# A minibinder against a bacterial adenine phosphoribosyltransferase

The target is adenine phosphoribosyltransferase from a Gemmatimonadota bacterium, a purine salvage enzyme that converts adenine to AMP. Its binding site combines an exposed β-strand with neighbouring helices rich in arginine and lysine.

Target sequence: MKWDYYRPHIDRRVPGNKVDLTPLCNDAEVRRNLILDLARPFRNVDLDKVASPESLGFILGSAVAQRLNRGFIPFRKGGELPIHRQHRSRISFVDYTNRKKSLEVNKDLIKPGERILIVDDVIDTGTQVKAMIKLIERLQGKVVGVSVLVADRSRKTERLIKTHNVHAIHMALVCE

Starting minibinder, 80 residues: NDDSLEFTLKKRPKNDYTLLERDKETGDEIEVDISKSSLKKPEGAKFTFNFGDYEIVVTKDGKAYAVNKETGKVLEVEVN

Here is the predicted structure of the unmutated complex.
Amino acid sequence: MKWDYYRPHIDRRVPGNKVDLTPLCNDAEVRRNLILDLARPFRNVDLDKVASPESLGFILGSAVAQRLNRGFIPFRKGGELPIHRQHRSRISFVDYTNRKKSLEVNKDLIKPGERILIVDDVIDTGTQVKAMIKLIERLQGKVVGVSVLVADRSRKTERLIKTHNVHAIHMALVCE
Amino acid sequence: NDDSLEFTLKKRPKNDYTLLERDKETGDEIEVDISKSSLKKPEGAKFTFNFGDYEIVVTKDGKAYAVNKETGKVLEVEVN
């Protein structure tokens, strides 16, 4: 399905330039088509696992992992993963609002050389996806691509899009 | 870029370790706990382990180095 199929379902009643993407998961046909469209660019790519950040990333990425018959690696917000310290890996970074954020993963879910697809709902500045890629690579995983519903193409994201095989159902051109 | 990275190896109770990577250009920090099962003990070193493109080498005198396996560059690692 193309972007015009999904766009009418998106709720724009939130303040600012943010949108509510949760209606895309509510209708069974719309949800099924979205998962198929997110998986399609990678259907014939050799990959071992799908990884996503919380929260909407889990909804989409877990379903894409099942569609591709692959395991799933959840990335939690820092402090949320209830595991022993020896299994935890964390990255801390600063987002576009100058706020410190962090992501955690159980490092035992990433084996050296494993090929990992990242799935999420949106790439806006790319900060979170870049952080996931960095942590995966430090754990000797290999990011084979990124699949999202919407990616903002800007000076902040151009290198990410060029270098990490980013596929988006909608590639939005963003002027500063 | 090797030149923007700083590594710290923190000692933990019961001979566990935490590796901290700081990127001076981005401010990003990575923290990974190192389990005993991931340590290698070659001759000439107290232990080593892998971290991305680096091999972290702890010498018997307690100093530590990060060796980039692709470039051969050696960075000093602060030990705390």
């Amino acid at each position: 399905m193309k972007w015009d199929y999904y766009r009418p379902h998106i709720d724009r009643r939130v303040p600012g330039n943010k949108v509510d993407l949760t209606p895309l998961c509510n209708d069974a046909e719309v949800r099924r088509n979205l998962i198929l469209d997110l998986a399609r660019p990678f259907r014939n790519v050799d990959l071992d696992k799908v990884a996503s950040p919380e929260s909407l990333g889990f909804i989409l990425g877990s379903a894409v992992a099942q569609r591709l018959n692959r395991g799933f690696i959840p990335f939690r917000k820092g402090g949320e993963l209830p595991i022993h310290r020896q299994h935890r890996s964390r990255i801390s970074f600063v987002d576009y609002t100058n706020r410190k954020k962090s992501l955690e993963v159980n490092k035992d879910l990433i084996k050296p050389g494993e090929r990992i697809l990242i799935v999420d709902d949106v790439i806006d500045t790319g900060t979170q996806v870049k952080a996931m890629i960095k942590l995966i690579e430090r754990l000797q995983g290999k990011v084979v691509g990124v699949s999202v519903l919407v990616a903002d193409r800007s000076r902040k994201t151009e290198r990410l899009i060029k270098t990490h095989n980013v596929h988006a159902i909608h590639m939005a051109l963003v002027c500063e | 870029n090797d030149d923007s990275l700083e590594f710290t190896l923190k000692k933990r109770p019961k001979n566990d370790y935490t590796l901290l990577e700081r990127d001076k250009e981005t401010g990003d920090e990575i923290e990974v706990d190192i389990s005993k099962s991931s340590l290698k003990k070659p001759e000439g070193a107290k232990f080593t382990f892998n971290f991305g493109d680096y091999e972290i080498v702890v010498t018997k005198d307690g100093k530590a180095y990060a060796v980039n396996k692709e470039t051969g560059k050696v960075l000093e690692v602060e030990v705390n």

At the start, the binder's third strand pairs with the target backbone at Arg90 and Ser92, while its second and fourth strands meet the helix carrying target Lys134 and Arg138. All structures and binding changes here come from a prediction model's assessment of each interface, not from measurement. Each mutant is made from, and compared with, the best design so far, called the parent.

## The fourth strand and the paired strand

N50L improves predicted binding. Binder Asn50, on the fourth strand, only grazes target Gln140, whereas leucine packs against this loop residue, probably because its nonpolar branch fits along the glutamine's methylene groups. The mutation is carried forward.

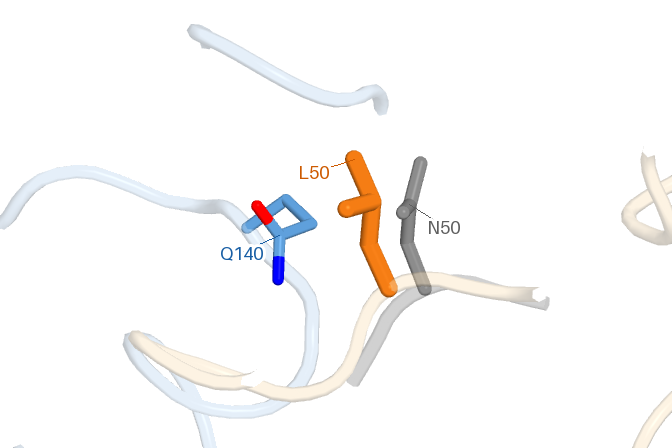
N50L beside target Gln140, with the old side chain in gray, the new one in orange and target residues in blue. Throughout, dashed lines are the polar contacts of just the one model drawn; some don't hold up in repeat predictions, and the text doesn't count them.

I30E+D33H ranks far lower and is set aside. In the parent's third strand, Ile30 lies against target Ile91, Lys134 and Arg138, and Asp33 against Arg85 and Gln86. The mutant cannot be placed reliably on the target. Putting a carboxylate into the nonpolar contact at position 30 may be costly, but neither mutation is tested alone.

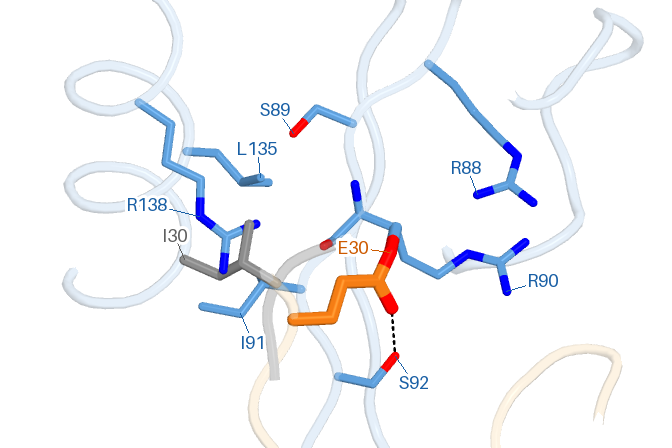
I30E with the target strand from Arg88 to Ser92, plus Leu135 and Arg138.

## The first and second strands

With L5N, predicted affinity decreases sharply, so leucine stays. Binder Leu5, on the first strand, makes no consistent contact with the target, yet the mutant has no dependable binding position. The contacts do not explain this; the leucine may support the binder's own fold.

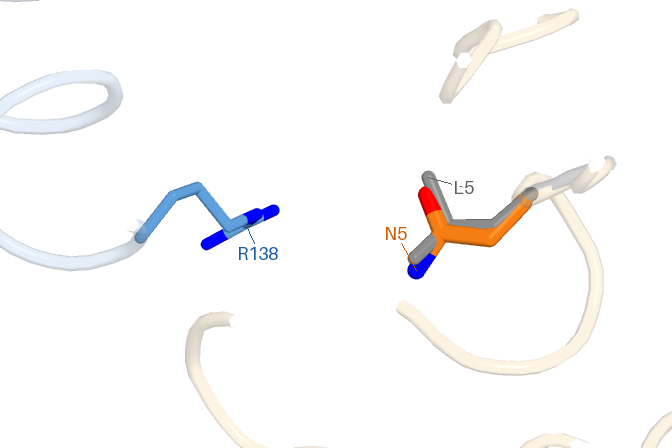
L5N, with the mutant overlaid on the parent's pose and target Arg138 drawn.

E21D is expected to reduce affinity and is not kept. Either acid at this second-strand position forms a salt bridge with target Arg138. The mutant even adds packing between binder Ile30 and target Leu135, and a bridge from binder Asp33 to target Arg85. No lost contact accounts for the result, though the shorter aspartate may meet Arg138 at a poorer angle.

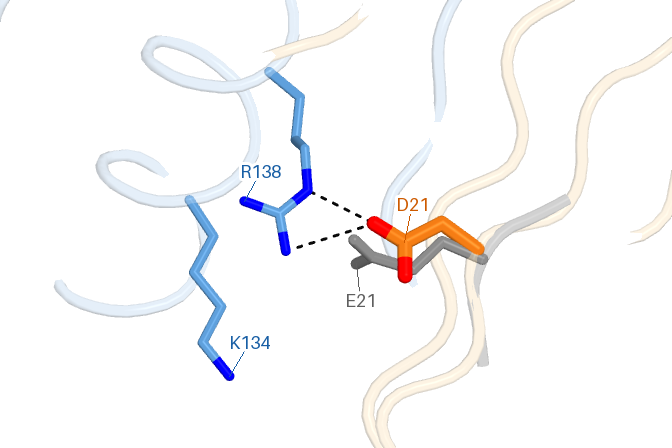
E21D near target Lys134 and Arg138.

## Between the target's strand and helix

Predicted binding is essentially unchanged by I30F, and the parent keeps isoleucine. The binder takes a different pose, in which Phe30 still touches target Ile91 and Lys134 but leaves Arg138 for Phe93, Thr127, Lys130 and Ala131. The ring seems to be accommodated by repositioning the binder, with no net benefit from its wider reach.

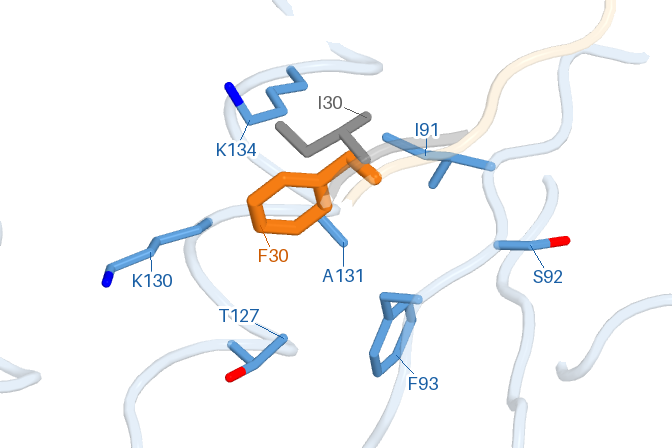
I30F, with the parent overlaid on the new pose, among target Ile91, Phe93, Thr127, Lys130, Ala131 and Lys134.

D28I ranks higher and becomes the parent. Binder Asp28, on the third strand, contacts target Phe93 and forms a salt bridge with Lys134; isoleucine instead rests against Thr127, Lys130 and Ala131. Binder Glu21 and Asp23 take over the pairing with Lys134, so the design plausibly gains nonpolar packing while keeping that charge satisfied. Binder Ile30 also trades target Ile91 and Arg138 for Leu135, and binder Gly52 loses a hydrogen bond to target Gln140.

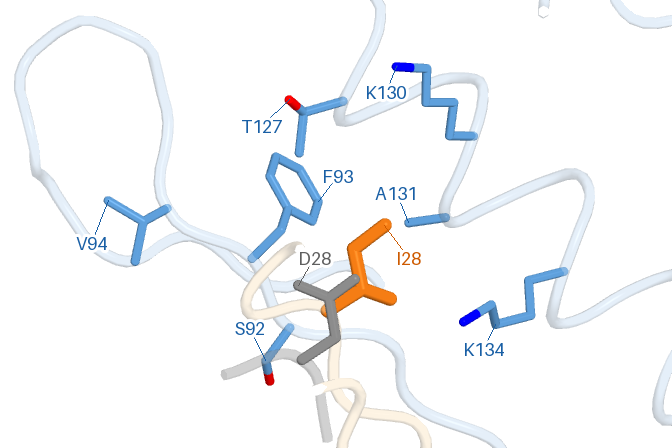
D28I among target Phe93, Thr127, Lys130, Ala131 and Lys134.

## The end of the helix and its surroundings

G52A greatly reduces predicted binding and is dropped. Binder Gly52, in the loop after the fourth strand, makes a backbone hydrogen bond with target Arg138, which alanine replaces with simple packing. Binder Ile28 and Ile30 gain contacts, but Ser35, Leu50 and Tyr54 lose theirs with target Lys107, Gln140 and Arg138, respectively. The loop probably needs a backbone shape or close approach that a side chain prevents.

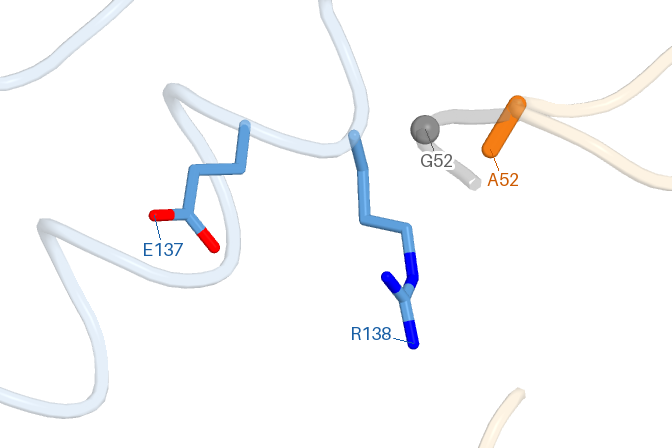
G52A next to target Glu137 and Arg138.

For V32Y, predicted affinity decreases, and valine is retained. Binder Val32, on the third strand, sits against target Ser89 and Lys107, while tyrosine contacts Lys107 and Leu139. Binder Asp33, Ser35 and Leu50 lose their respective contacts with target Gln86, Lys107 and Gln140, suggesting that the bulky ring props the surfaces apart.

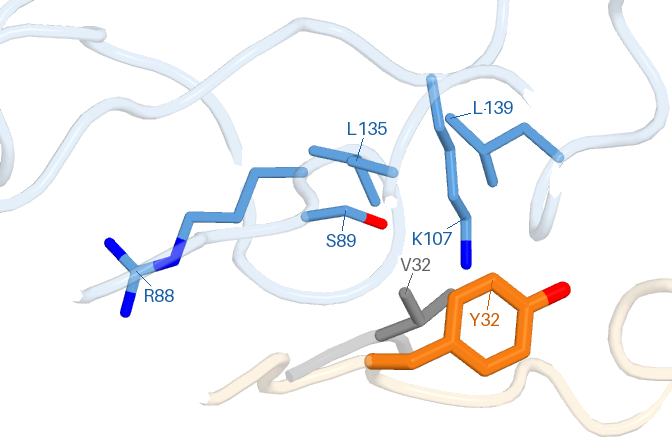
V32Y among target Arg88, Ser89, Lys107, Leu135 and Leu139.

The F51L mutant ranks lower, leaving the parent as it is. Both side chains reach from the fourth strand to target Arg138, but a flat aromatic ring can offer arginine stacking and cation–π interactions that leucine cannot, which may explain the preference. Binder Val32 and Ser35 also lose contact with target Lys107.

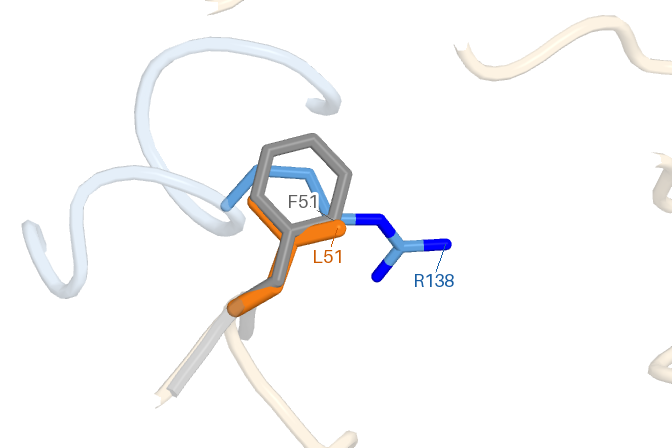
F51L beside target Arg138.

I30V leaves predicted binding about the same and is not adopted. Valine preserves the isoleucine's contacts with target Lys134 and Leu135. Both residues are nonpolar, β-branched and suited to a strand, and the extra carbon appears to add little.

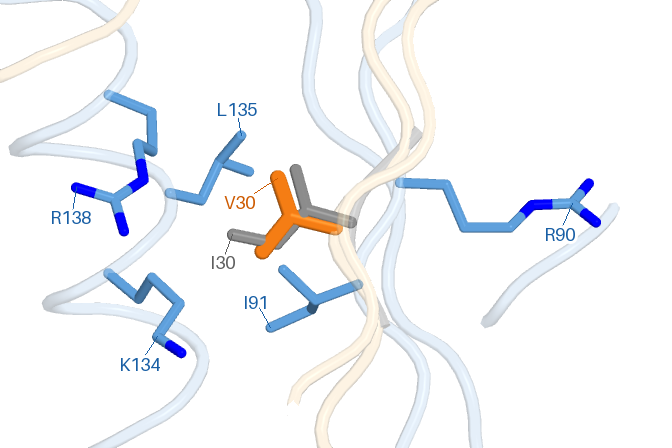
I30V among target Arg90, Ile91, Lys134, Leu135 and Arg138.

G52Q is expected to reduce affinity severely, so glycine remains. Where the parent's loop bonds to the backbone of target Arg138, this mutant yields no trustworthy complex. Since small nonpolar and long polar replacements both fare badly, the likely problem is having a side chain at all.

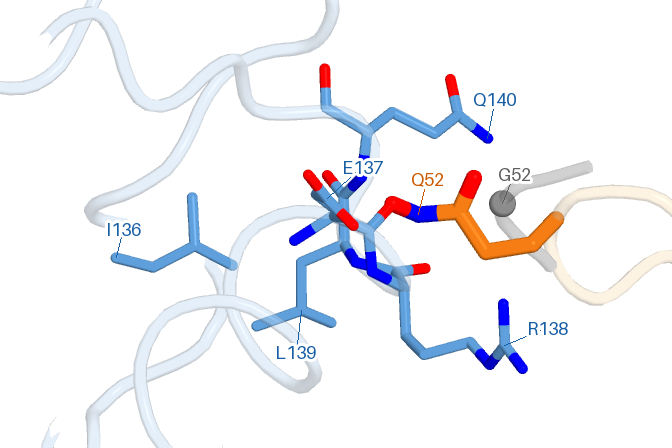
G52Q alongside target residues Ile136 to Gln140.

## The two ends of the strand pairing

Predicted binding is reduced with G27T+F51Q, and neither mutation is kept. Binder Gly27 only brushes target Ser92, whereas Thr27 makes a backbone hydrogen bond with it, and Gln51 keeps the contact that Phe51 makes with target Arg138. The pose shifts: binder Thr26 reaches target Ile91 and Lys134, Glu21 loses its bridge to Lys134, and Ile28 leaves Lys130 and Ala131. Loss of the aromatic ring would fit the F51L result, but the effects cannot be separated.

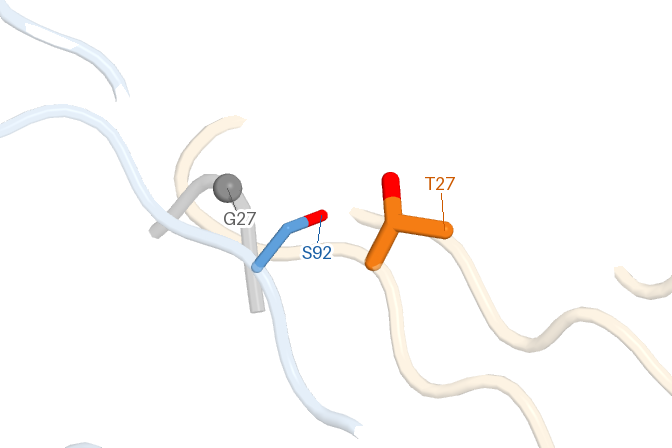
G27T near target Ser92, with the parent overlaid on the new pose.

R12E+D33Y increases predicted affinity, and both mutations join the parent. On the binder's first strand, Arg12 holds a positive charge close to target Arg85; glutamate turns that likely repulsion into a salt bridge. Binder Tyr33 keeps the aspartate's packing against target Arg85 and Gln86 and adds a backbone hydrogen bond with Arg88, extending the strand pairing. Either mutation, or both, could supply the gain. Further along, binder Ile28 and Ile30 settle onto target Ile91, Ile28 leaves Lys130 and Ala131, and binder Asp23 gives up its bridge to Lys134.

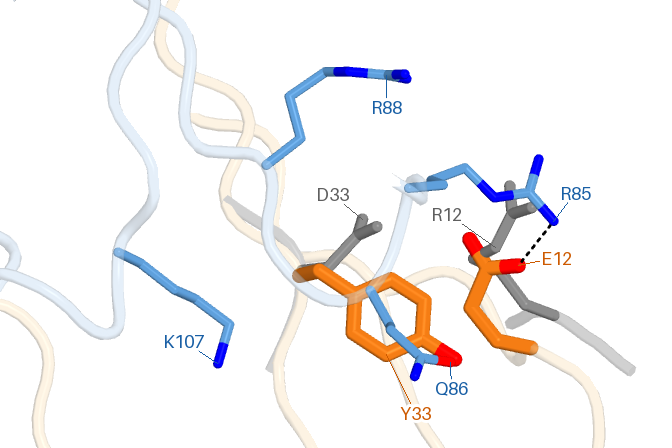
R12E+D33Y with target Arg85, Gln86, Arg88 and Lys107.

## Around target Lys134 and Arg138

D23Y ranks far below the parent and is discarded. Binder Asp23, on the second strand, now has only marginal contact with target Lys134, yet with tyrosine the binder's placement becomes uncertain. So slight a contact does not explain the drop; added bulk, lost charge or a disturbed fold could each contribute.

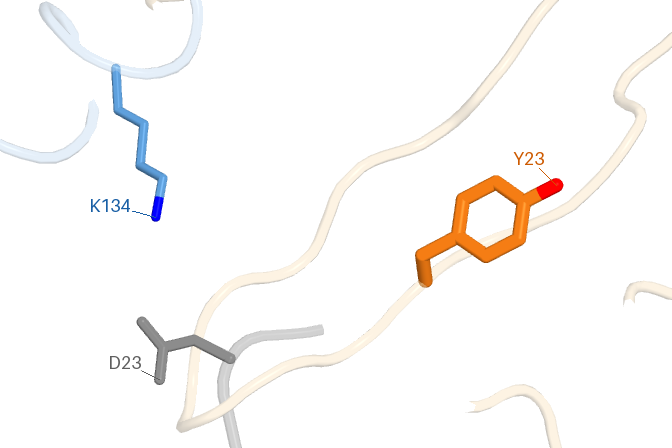
D23Y near target Lys134, with the mutant overlaid on the parent's pose.

E21Q brings a large decrease in predicted affinity and is not carried forward. Binder Glu21 forms salt bridges with target Lys134 and Arg138, while glutamine offers only a hydrogen bond to Arg138. The side chains are similar in size, which points to charge as the important property. Binder Lys10 also comes near the like-charged target Arg85.

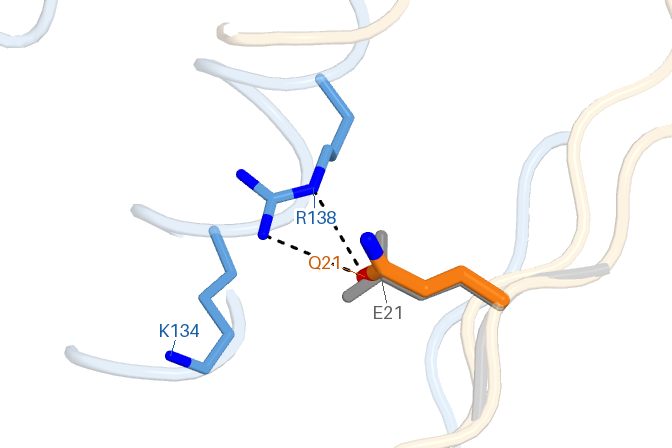
E21Q facing target Lys134 and Arg138.

With E21G, predicted binding is strongly reduced, and glutamate stays. The bridges to target Lys134 and Arg138 vanish, with no lasting contact from glycine, and binder Lys10 again approaches target Arg85. Glycine may also loosen the strand, but together with E21D and E21Q, this suggests a need for both negative charge and reach.

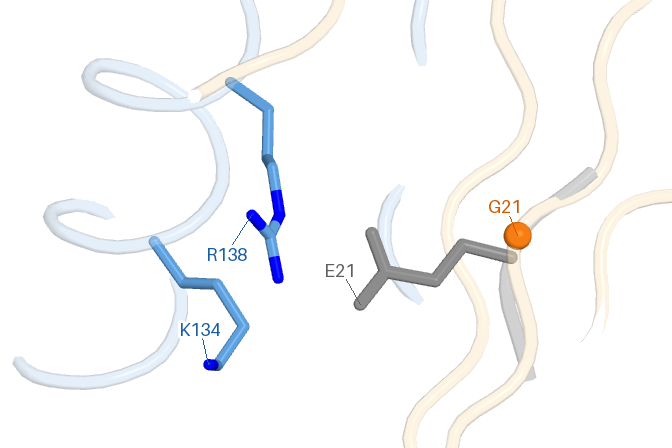
E21G with target Lys134 and Arg138.

F51D is expected to reduce affinity substantially and is rejected. Aspartate still lies against target Arg138 and adds a salt bridge to it. However, binder Gly52 and Tyr33 lose their backbone bonds to target Arg138 and Arg88, and binder Val32 leaves target Leu139. A charge pair apparently cannot replace the ring's role in seating the binder.

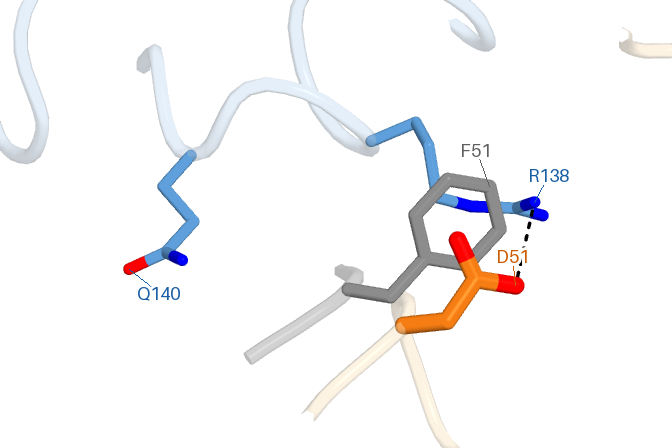
F51D near target Arg138 and Gln140.

G52A, repeated on the parent that now carries R12E+D33Y, again ranks far lower and is left out. Alanine touches target Arg138 but forfeits glycine's backbone hydrogen bonds to Arg138 and Gln140, and binder Glu21 loses its bridge to target Lys134. The preference for glycine holds in both backgrounds.

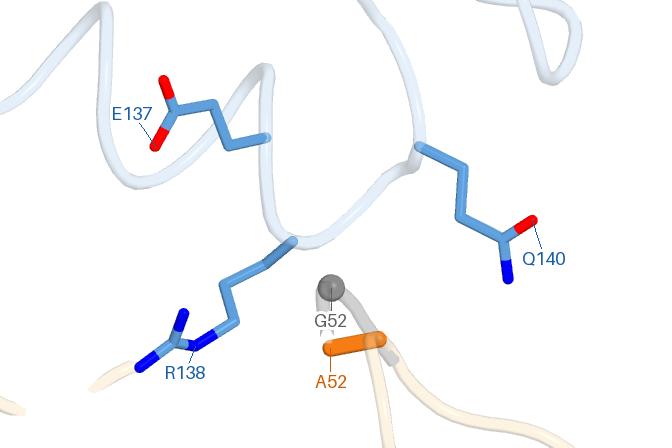
G52A with target Glu137, Arg138 and Gln140.

## The whole interface

The best design is N50L+D28I+R12E+D33Y. It ranks far higher than the start, and its interface is predicted with confidence.

Final sequence: NDDSLEFTLKKEPKNDYTLLERDKETGIEIEVYISKSSLKKPEGAKFTFLFGDYEIVVTKDGKAYAVNKETGKVLEVEVN

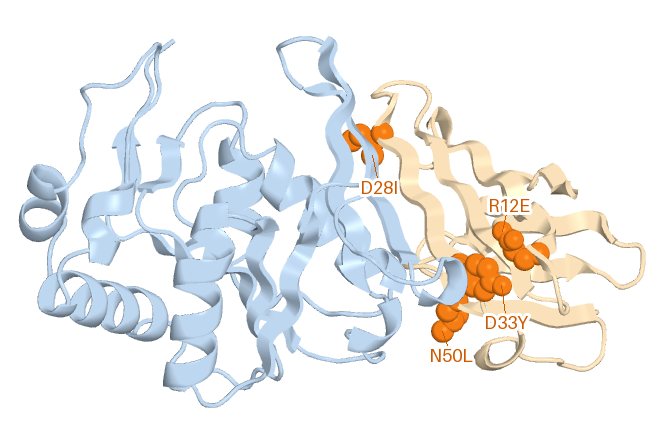
The final complex, with the target in pale blue, the binder in pale orange and side chains that differ from the start as orange spheres.

The predictions favor a binder that extends the target's sheet, with the backbones of binder Glu29, Glu31 and Tyr33 bonded to target Ser92, Arg90 and Arg88. Acidic side chains complement the site's positive charge: binder Glu21 pairs with target Lys134 and Arg138, Glu29 with Lys100, and Glu12 with Arg85. The evidence is strongest for Glu21, while Glu12 and Tyr33 are supported only as a pair.

Nonpolar side chains are favored at binder positions 28 and 30, beside target Ile91, with valine or phenylalanine also tolerated at 30. Compact valine suits position 32, and leucine suits position 50 against target Gln140. At target Arg138, the preferred arrangement is the binder's aromatic Phe51 followed by Gly52, whose backbone bonds to the end of the helix.

The predictions argue against a side chain at binder position 52, a shorter or neutral residue at 21, a nonaromatic residue at 51, and tyrosine at 23 or 32. They also favor keeping Leu5, even though it makes no regular contact with the target.